# Side-chain choices in a minibinder against a DUF3617 family protein

The target is a DUF3617 family protein from Hyphomicrobiales.

Target sequence: MLYRLALATLLIATVPALAQPRAAERRSTDFAGQWASQPGGRAGVEIRVSGHQIEAREVFTTRTASSCGTRGGGQVNGLTANIRFQGICADGRTTSDTRCTVTLETRDRIKTSCRNGHTAVLHRVGR

Starting binder sequence: MSLEERLKKAADEIFEARKEGKSARITVPINENASISLDVDADTGYIMADLETKNGLDWLVYVDDKEELDEAFELLLKIAS

Folding the sequences together gives this model.
Amino acid sequence: MLYRLALATLLIATVPALAQPRAAERRSTDFAGQWASQPGGRAGVEIRVSGHQIEAREVFTTRTASSCGTRGGGQVNGLTANIRFQGICADGRTTSDTRCTVTLETRDRIKTSCRNGHTAVLHRVGR
Amino acid sequence: MSLEERLKKAADEIFEARKEGKSARITVPINENASISLDVDADTGYIMADLETKNGLDWLVYVDDKEELDEAFELLLKIAS
């Protein structure tokens, strides 16, 4: 191992892109957690990841709680997920159905882009 | 112990954990088909009440204080009925 040669190379290639270690990188499991529409805001979505499967659930407050809520299910590949969101009511009725691409832009920021033209940015507020 | 008493005990324990800056999760069975889980996250202090059913229908409610948690219990028990 030639550690001393690596030091010389580092002095030449001090571009900021090389200063970002992989420890700051994103993984598909980083989709998991609590997400809000505003940084530091109240969670509106909970995401779970298991292998290549991803699930999303609407988070209510006592003022927004409804007999109908949104659930998402789909597949994650790398930093992109394809999720089908459905509105589902306690009586079993499905009220909506849309497909979205969800991108992990940073460890704490995701962007959603749906076939119906809807887009949203969500910010991590919990694990 | 009655269901109401079990939920109150779980709520007290979750708020105590938040006060101590600790994470905790407590699950309270409602009936054969449903349970309510309470979670607190040490880093944020966020409390979530989650009604889980065997039919796969879930409701997750964020609460700030005991009054909101009591309201959440009322809503979640109504949904579970």
């Amino acid at each position: 191992m030639l550690y001393r040669l690596a030091l010389a190379t580092l002095l030449i290639a001090t571009v900021p892109a090389l200063a970002q270690p992989r420890a700051a990188e994103r993984r598909s499991t980083d989709f998991a957690g609590q997400w809000a529409s505003q940084p530091g805001g109240r969670a509106g979505v909970e995401i779970r990841v298991s292998g290549h499967q991803i699930e999303a659930r609407e988070v209510f407050t006592t003022r927004t709680a409804s007999s109908c809520g949104t659930r998402g299910g789909g597949q994650v590949n790398g930093l992109t997920a394809n999720i089908r969101f459905q509105g589902i009511c306690a009586d079993g009725r499905t009220t909506s159905d849309t497909r979205c691409t969800v991108t992990l832009e940073t460890r704490d920021r995701i962007k959603t882009s749906c076939r119906n033209g809807h887009t949203a940015v969500l910010h991590r507020v919990g694990r | 112990m009655s269901l109401e008493e079990r939920l109150k005990k779980a709520a007290d324990e979750i708020f105590e954990a938040r006060k101590e800056g600790k994470s905790a999760r407590i699950t309270v069975p409602i009936n054969e088909n449903a349970s309510i889980s309470l979670d607190v996250d040490a880093d944020t202090g966020y409390i979530m009440a989650d009604l889980e059913t065997k039919n796969g229908l879930d409701w997750l409610v964020y609460v700030d204080d005991k009054e909101e948690l009591d309201e959440a219990f009322e809503l979640l028990l109504k949904i579970a009925s």

All structures and binding effects described here, however plausible, are computed rather than measured.

## Strands 3 and 4 and the loop between them

The first trial makes E52K in the binder's third strand, and the mutant is expected to bind about as well as the starting design. Glu52 has no consistent partner, while Lys52 puts a positive charge near the target's Arg57. Any repulsion appears to cost little, and Glu52 stays.

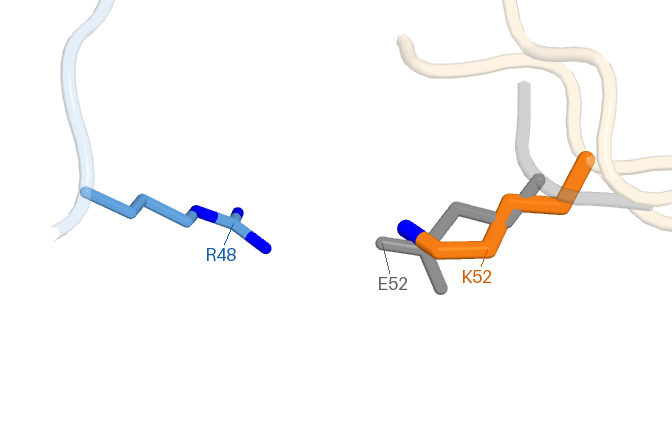
E52K and target Arg48, with the old side chain in gray, the new one in orange and the target in blue. These views use one predicted model apiece and draw its polar contacts as dashes; only those that persist from model to model count as bonds in the text.

W59L, in the fourth strand, is expected to give a much stronger binder. Trp59 lies against target Phe60 and Ala90 and hydrogen-bonds to the Ser66 backbone; leucine keeps only the Phe60 contact. Nearby, binder Leu57 now reaches target Cys68 and Ala90, and binder Asn55 hydrogen-bonds to the Ala90 backbone, although binder Gly56 loses its backbone bond to target Arg71. The smaller side chain probably lets this stretch settle more closely. This variant becomes the parent sequence, the design on which further mutations are made.

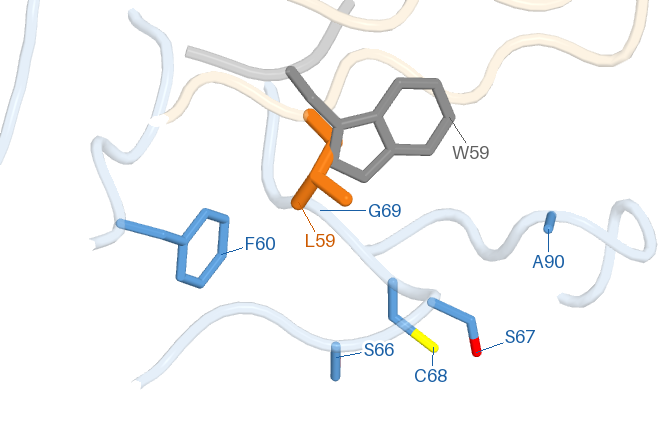
W59L with target Phe60, Ser66, Cys68 and Ala90.

With N55H, in the loop before that strand, expected binding is essentially unchanged. Histidine trades the hydrogen bond to the target's Ala90 backbone for contact with Gly92, apparently an even exchange. The parent sequence keeps Asn55.

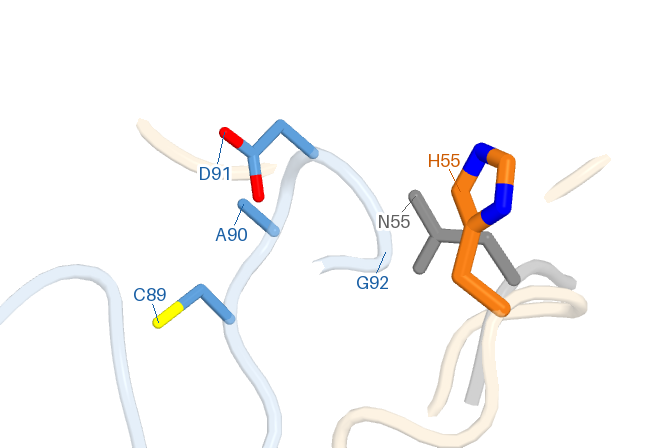
N55H beside target Cys89, Ala90, Asp91 and Gly92.

The next trial combines L59M and V61N in the fourth strand, and the result is expected to be a much weaker binder. In the parent sequence, both positions touch target Phe60, and Val61 also meets target Thr61 and Thr62. The mutant cannot be placed reliably on the target, so there are no new contacts to interpret. Burying a polar asparagine may be costly, but neither mutation is tested alone, and both are dropped.

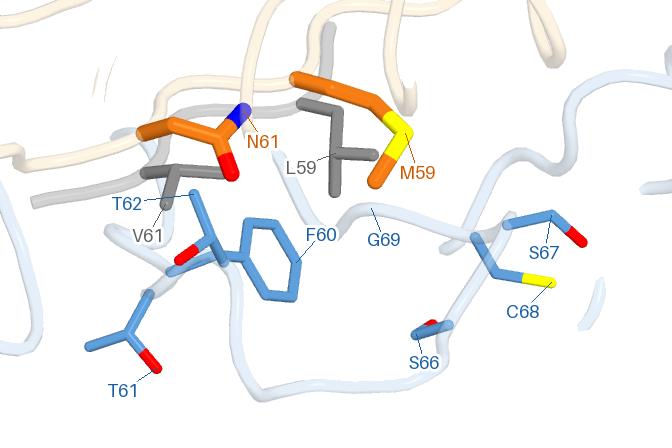
L59M and V61N with target Phe60, Thr61, Thr62 and Cys68.

Pairing V61I with Y62N on the same strand is expected to make a stronger binder. Isoleucine keeps valine's contacts and extends to target Ala65. Where Tyr62 rests against target Arg42, Asn62 hydrogen-bonds to it through both side chain and backbone, while preserving the backbone pairing with target Phe60. Binder Glu68 also regains a salt bridge to Arg42 seen in the starting design. Fuller packing and better polar pairing could each contribute, so neither mutation gets sole credit. Both enter the parent sequence.

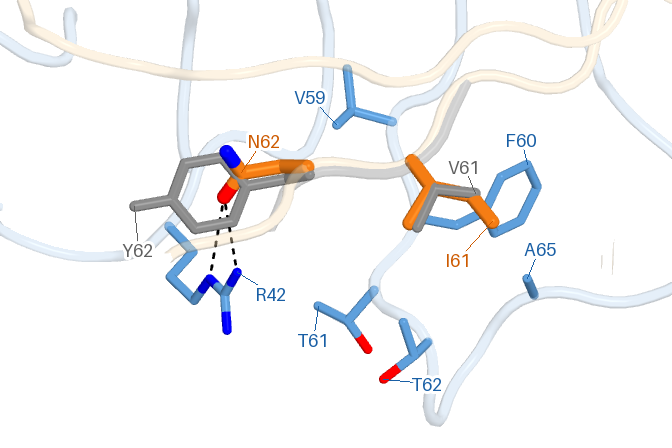
V61I and Y62N with target Arg42, Phe60, Thr61, Thr62 and Ala65.

Back in the third strand, E52D is expected to bind much like the parent sequence. Glu52 only grazes target Arg57 and Arg71, and the shorter aspartate makes no lasting contact. As with lysine, the position seems to matter little, and the mutation is not kept.

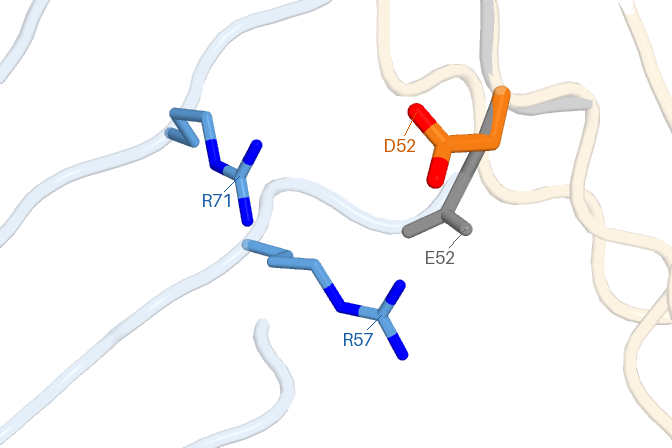
E52D with target Arg57 and Arg71.

A much weaker binder is expected from L59N in the fourth strand. In the current parent sequence, Leu59 sits against target Phe60 and Cys68. Asparagine gives up both for a hydrogen bond to the target's Ser66 backbone, which apparently cannot replace the nonpolar contact. Leucine stays.

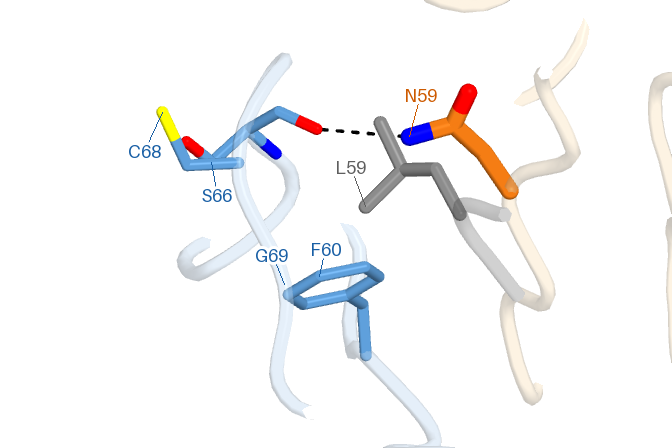
L59N with target Phe60, Ser66 and Cys68.

L57A, earlier in the same strand, is expected to be neither a stronger nor a weaker binder. Leu57 covers target Cys68, Cys89 and Ala90, whereas alanine touches Ile88 and Cys89. Binder Asn55 picks up target Gly92, and binder Leu59 loses target Phe60. These shifts seem to balance, suggesting that position 57 does not need bulk. The parent sequence is unchanged.

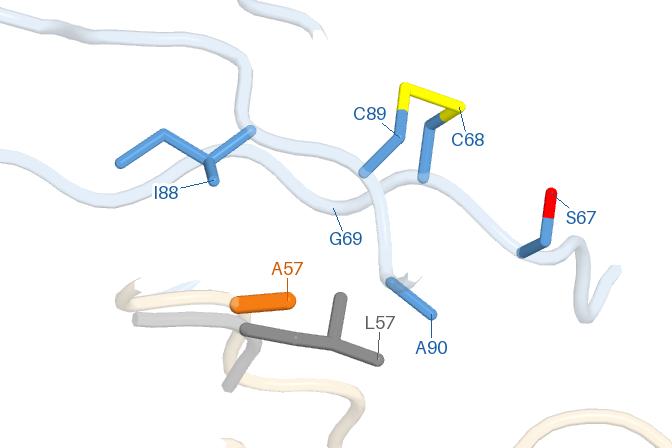
L57A with target Cys68, Ile88, Cys89 and Ala90.

The L59Y variant is expected to be a much weaker binder and is set aside. Tyrosine touches target Phe60, Ser66, Ser67 and Gly69 and, like the original tryptophan, hydrogen-bonds to the Ser66 backbone. Its neighbors partly revert too: binder Gly56 regains target Arg71, while binder Asn55, Leu57 and Ile61 lose target Ala90, Cys68 and Ala65, respectively. A large ring here probably makes its own contacts at the expense of the surrounding fit.

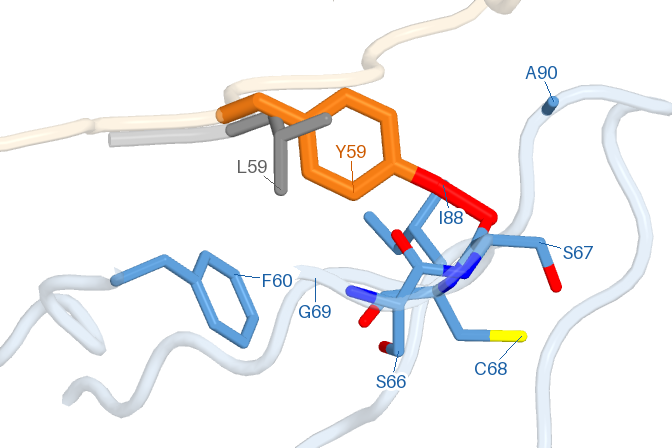
L59Y with target Phe60, Ser66, Ser67 and Gly69.

## The sheet facing target Gln34, Ala65 and Cys68

In the third strand, Y46F leaves expected binding about where it is. Phenylalanine keeps tyrosine's contact with target Val125 and adds Gln34. The hydroxyl looks dispensable, but removing it brings no clear gain, so the mutation is not carried forward.

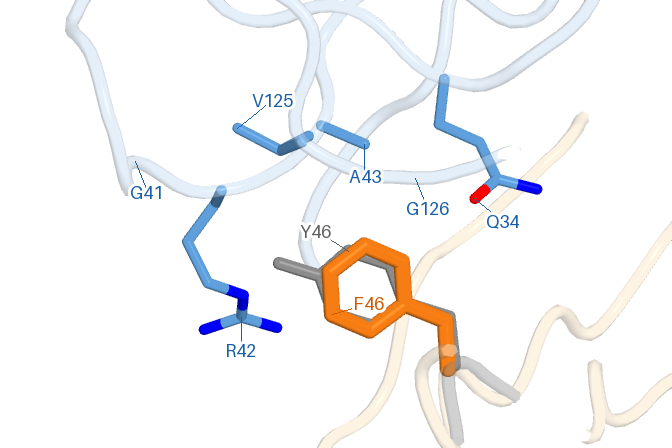
Y46F with target Gln34 and Val125.

I61L, in the fourth strand, is expected to give an equally good binder. Both isomers contact target Phe60, Thr61, Thr62 and Ala65, so this patch seems indifferent to where a side chain of this size branches. Ile61 remains.

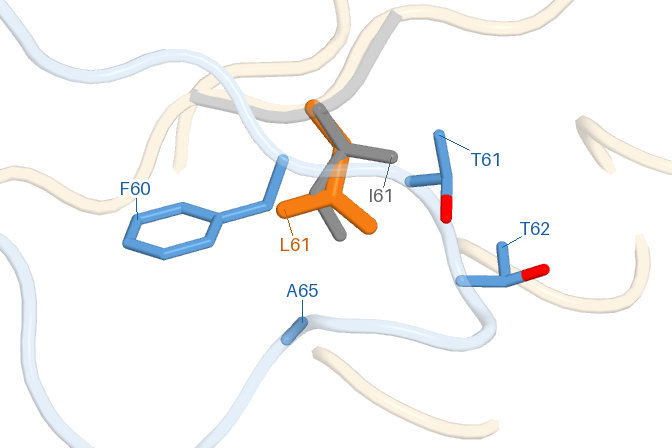
I61L with target Phe60, Thr61, Thr62 and Ala65.

With L57K, the design is expected to be a much weaker binder. Of leucine's target partners, lysine retains only Ala90. Binder Ile61 loses target Ala65, and Ile79 in the binder's second helix loses target Ser67, although binder Tyr46 gains a hydrogen bond to the target's Gly41 backbone. A charged group is probably a poor match for the nonpolar surface around the cysteines, and the mutation is discarded.

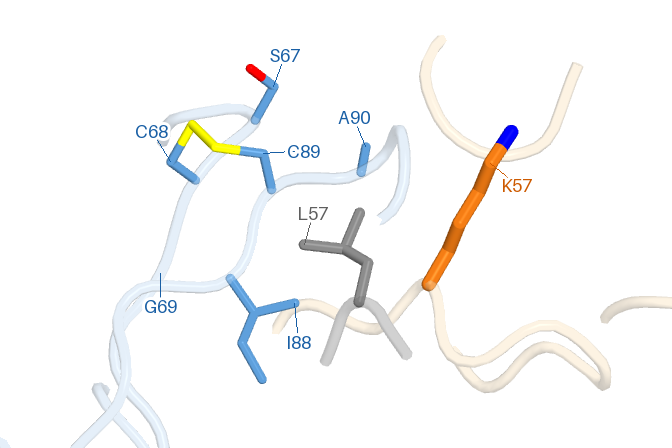
L57K with target Ser67, Cys68, Cys89 and Ala90.

At the same position, L57H is expected to yield a weaker binder. Histidine keeps leucine's partners, adds target Ile88 and hydrogen-bonds to the Ser67 and Ile88 backbones, while binder Asn55 gains target Gly92. The contacts alone do not explain the loss, though burying a polar ring may carry a cost. Leu57 is retained.

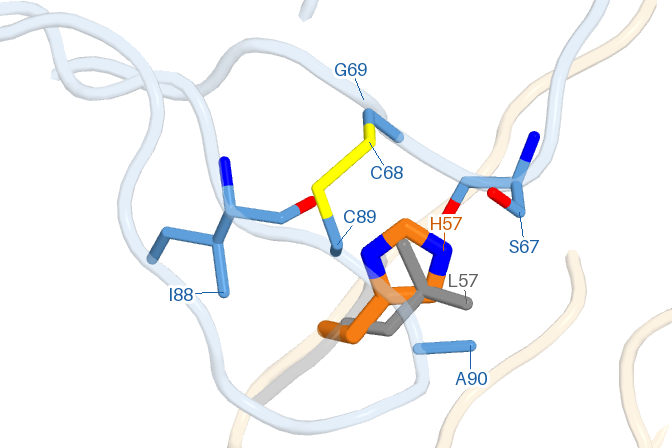
L57H with target Ser67, Cys68, Ile88, Cys89 and Ala90.

Returning to the third strand, Y46V is expected to produce a stronger binder. Valine rests against target Gln34 instead of Val125, and binder Asp41 and Thr44 both gain hydrogen bonds to Gln34, although binder Ile61 loses target Phe60. Phenylalanine also reaches Gln34 without any benefit, so the likely advantage is that removing the ring lets the polar neighbors approach. Val46 joins the parent sequence.

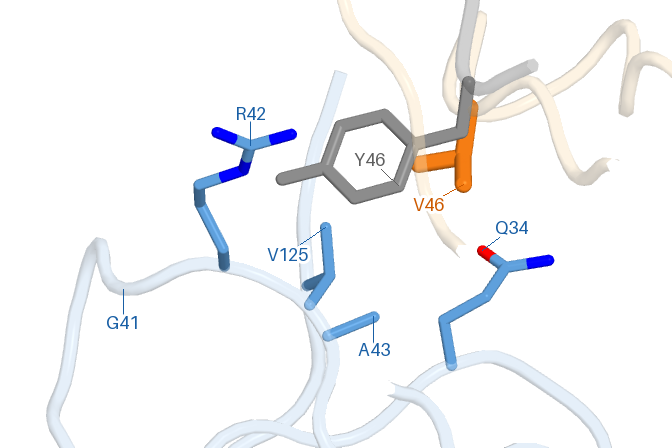
Y46V with target Gln34 and Val125.

A weaker binder is expected when the fourth strand carries L57F. Phenylalanine adds target Ser67 and Ile88 to leucine's contacts. Binder Gly56, Ile61 and Leu75 gain target Arg71, Phe60 and Ala65, respectively, while binder Ile79 loses Ser67. These mostly added contacts do not account for the outcome, but together with histidine, the result suggests that rings fit poorly here. The parent sequence keeps leucine.

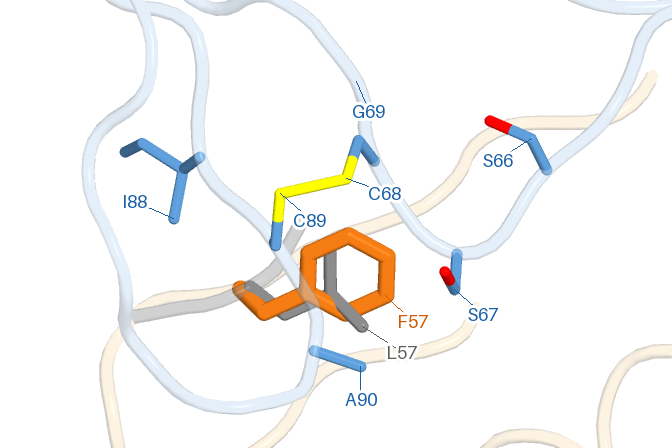
L57F with target Ser67, Cys68, Ile88, Cys89 and Ala90.

## Loops near target Arg42 and Arg127

D64Q, in the loop after the fourth strand, is expected to bind about as well as the parent sequence. Aspartate forms a salt bridge with target Arg42, whereas glutamine simply lies against it. The charge may be dispensable because binder Asn62 and Glu68 also engage that arginine. Asp64 stays.

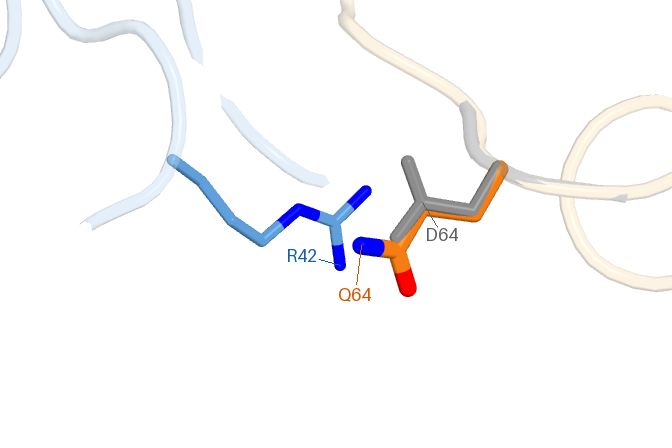
D64Q with target Arg42.

No real change in binding is expected from A42Y, in the loop before the third strand. The backbone hydrogen bond from Ala42 to target Arg127 disappears, and tyrosine finds no stable partner. Possibly in compensation, binder Asp43 forms a salt bridge with Arg127 and binder Ile61 regains target Phe60. The mutation is not adopted.

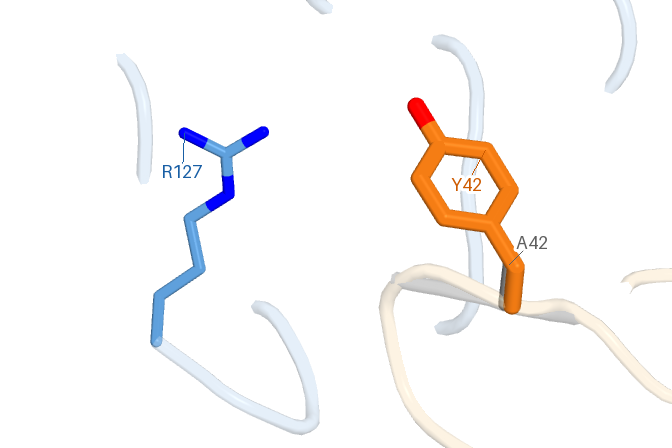
A42Y with target Arg127.

## The interface as a whole

The best design carries Y46V, W59L, V61I and Y62N. It is expected to be a much stronger binder than the starting design, and its interface is modelled with confidence.

Final binder sequence: MSLEERLKKAADEIFEARKEGKSARITVPINENASISLDVDADTGVIMADLETKNGLDLLINVDDKEELDEAFELLLKIAS

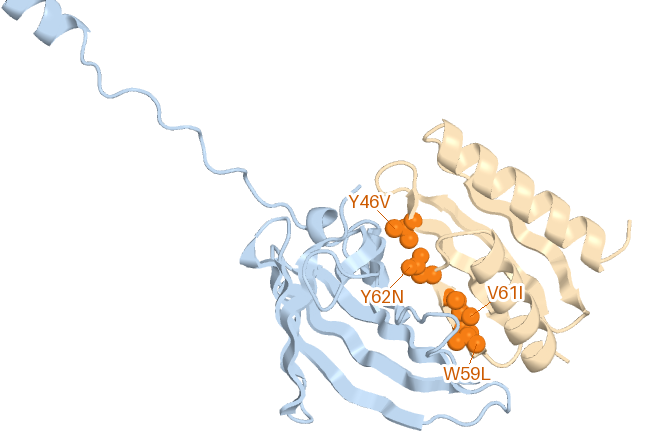
The final complex, with the target in pale blue, the binder in pale orange and side chains that differ from the start as orange spheres.

The predictions favor a binder whose fourth strand pairs with the target's Phe60 backbone through positions 60 and 62 and presents aliphatic side chains at 57, 59 and 61. Position 59 looks the most demanding, with leucine far ahead of tryptophan, tyrosine and asparagine. Position 57 accepts leucine or alanine, and 61 accepts isoleucine or leucine.

Around that strand, the models favor a compact valine at 46 beside target Gln34 and, in combination with Ile61, an asparagine at 62 facing target Arg42. Salt bridges from binder Asp50 to target Arg57, and from binder Asp58 to target Arg57 and Arg71, appear in both the starting and final designs, though no trial tests them. Binder positions 42, 52, 55 and 64 tolerate the substitutions tried.

The predictions argue against large rings or asparagine at 59, and against lysine or rings at 57, even when those side chains offer an extra hydrogen bond or touch more of the target.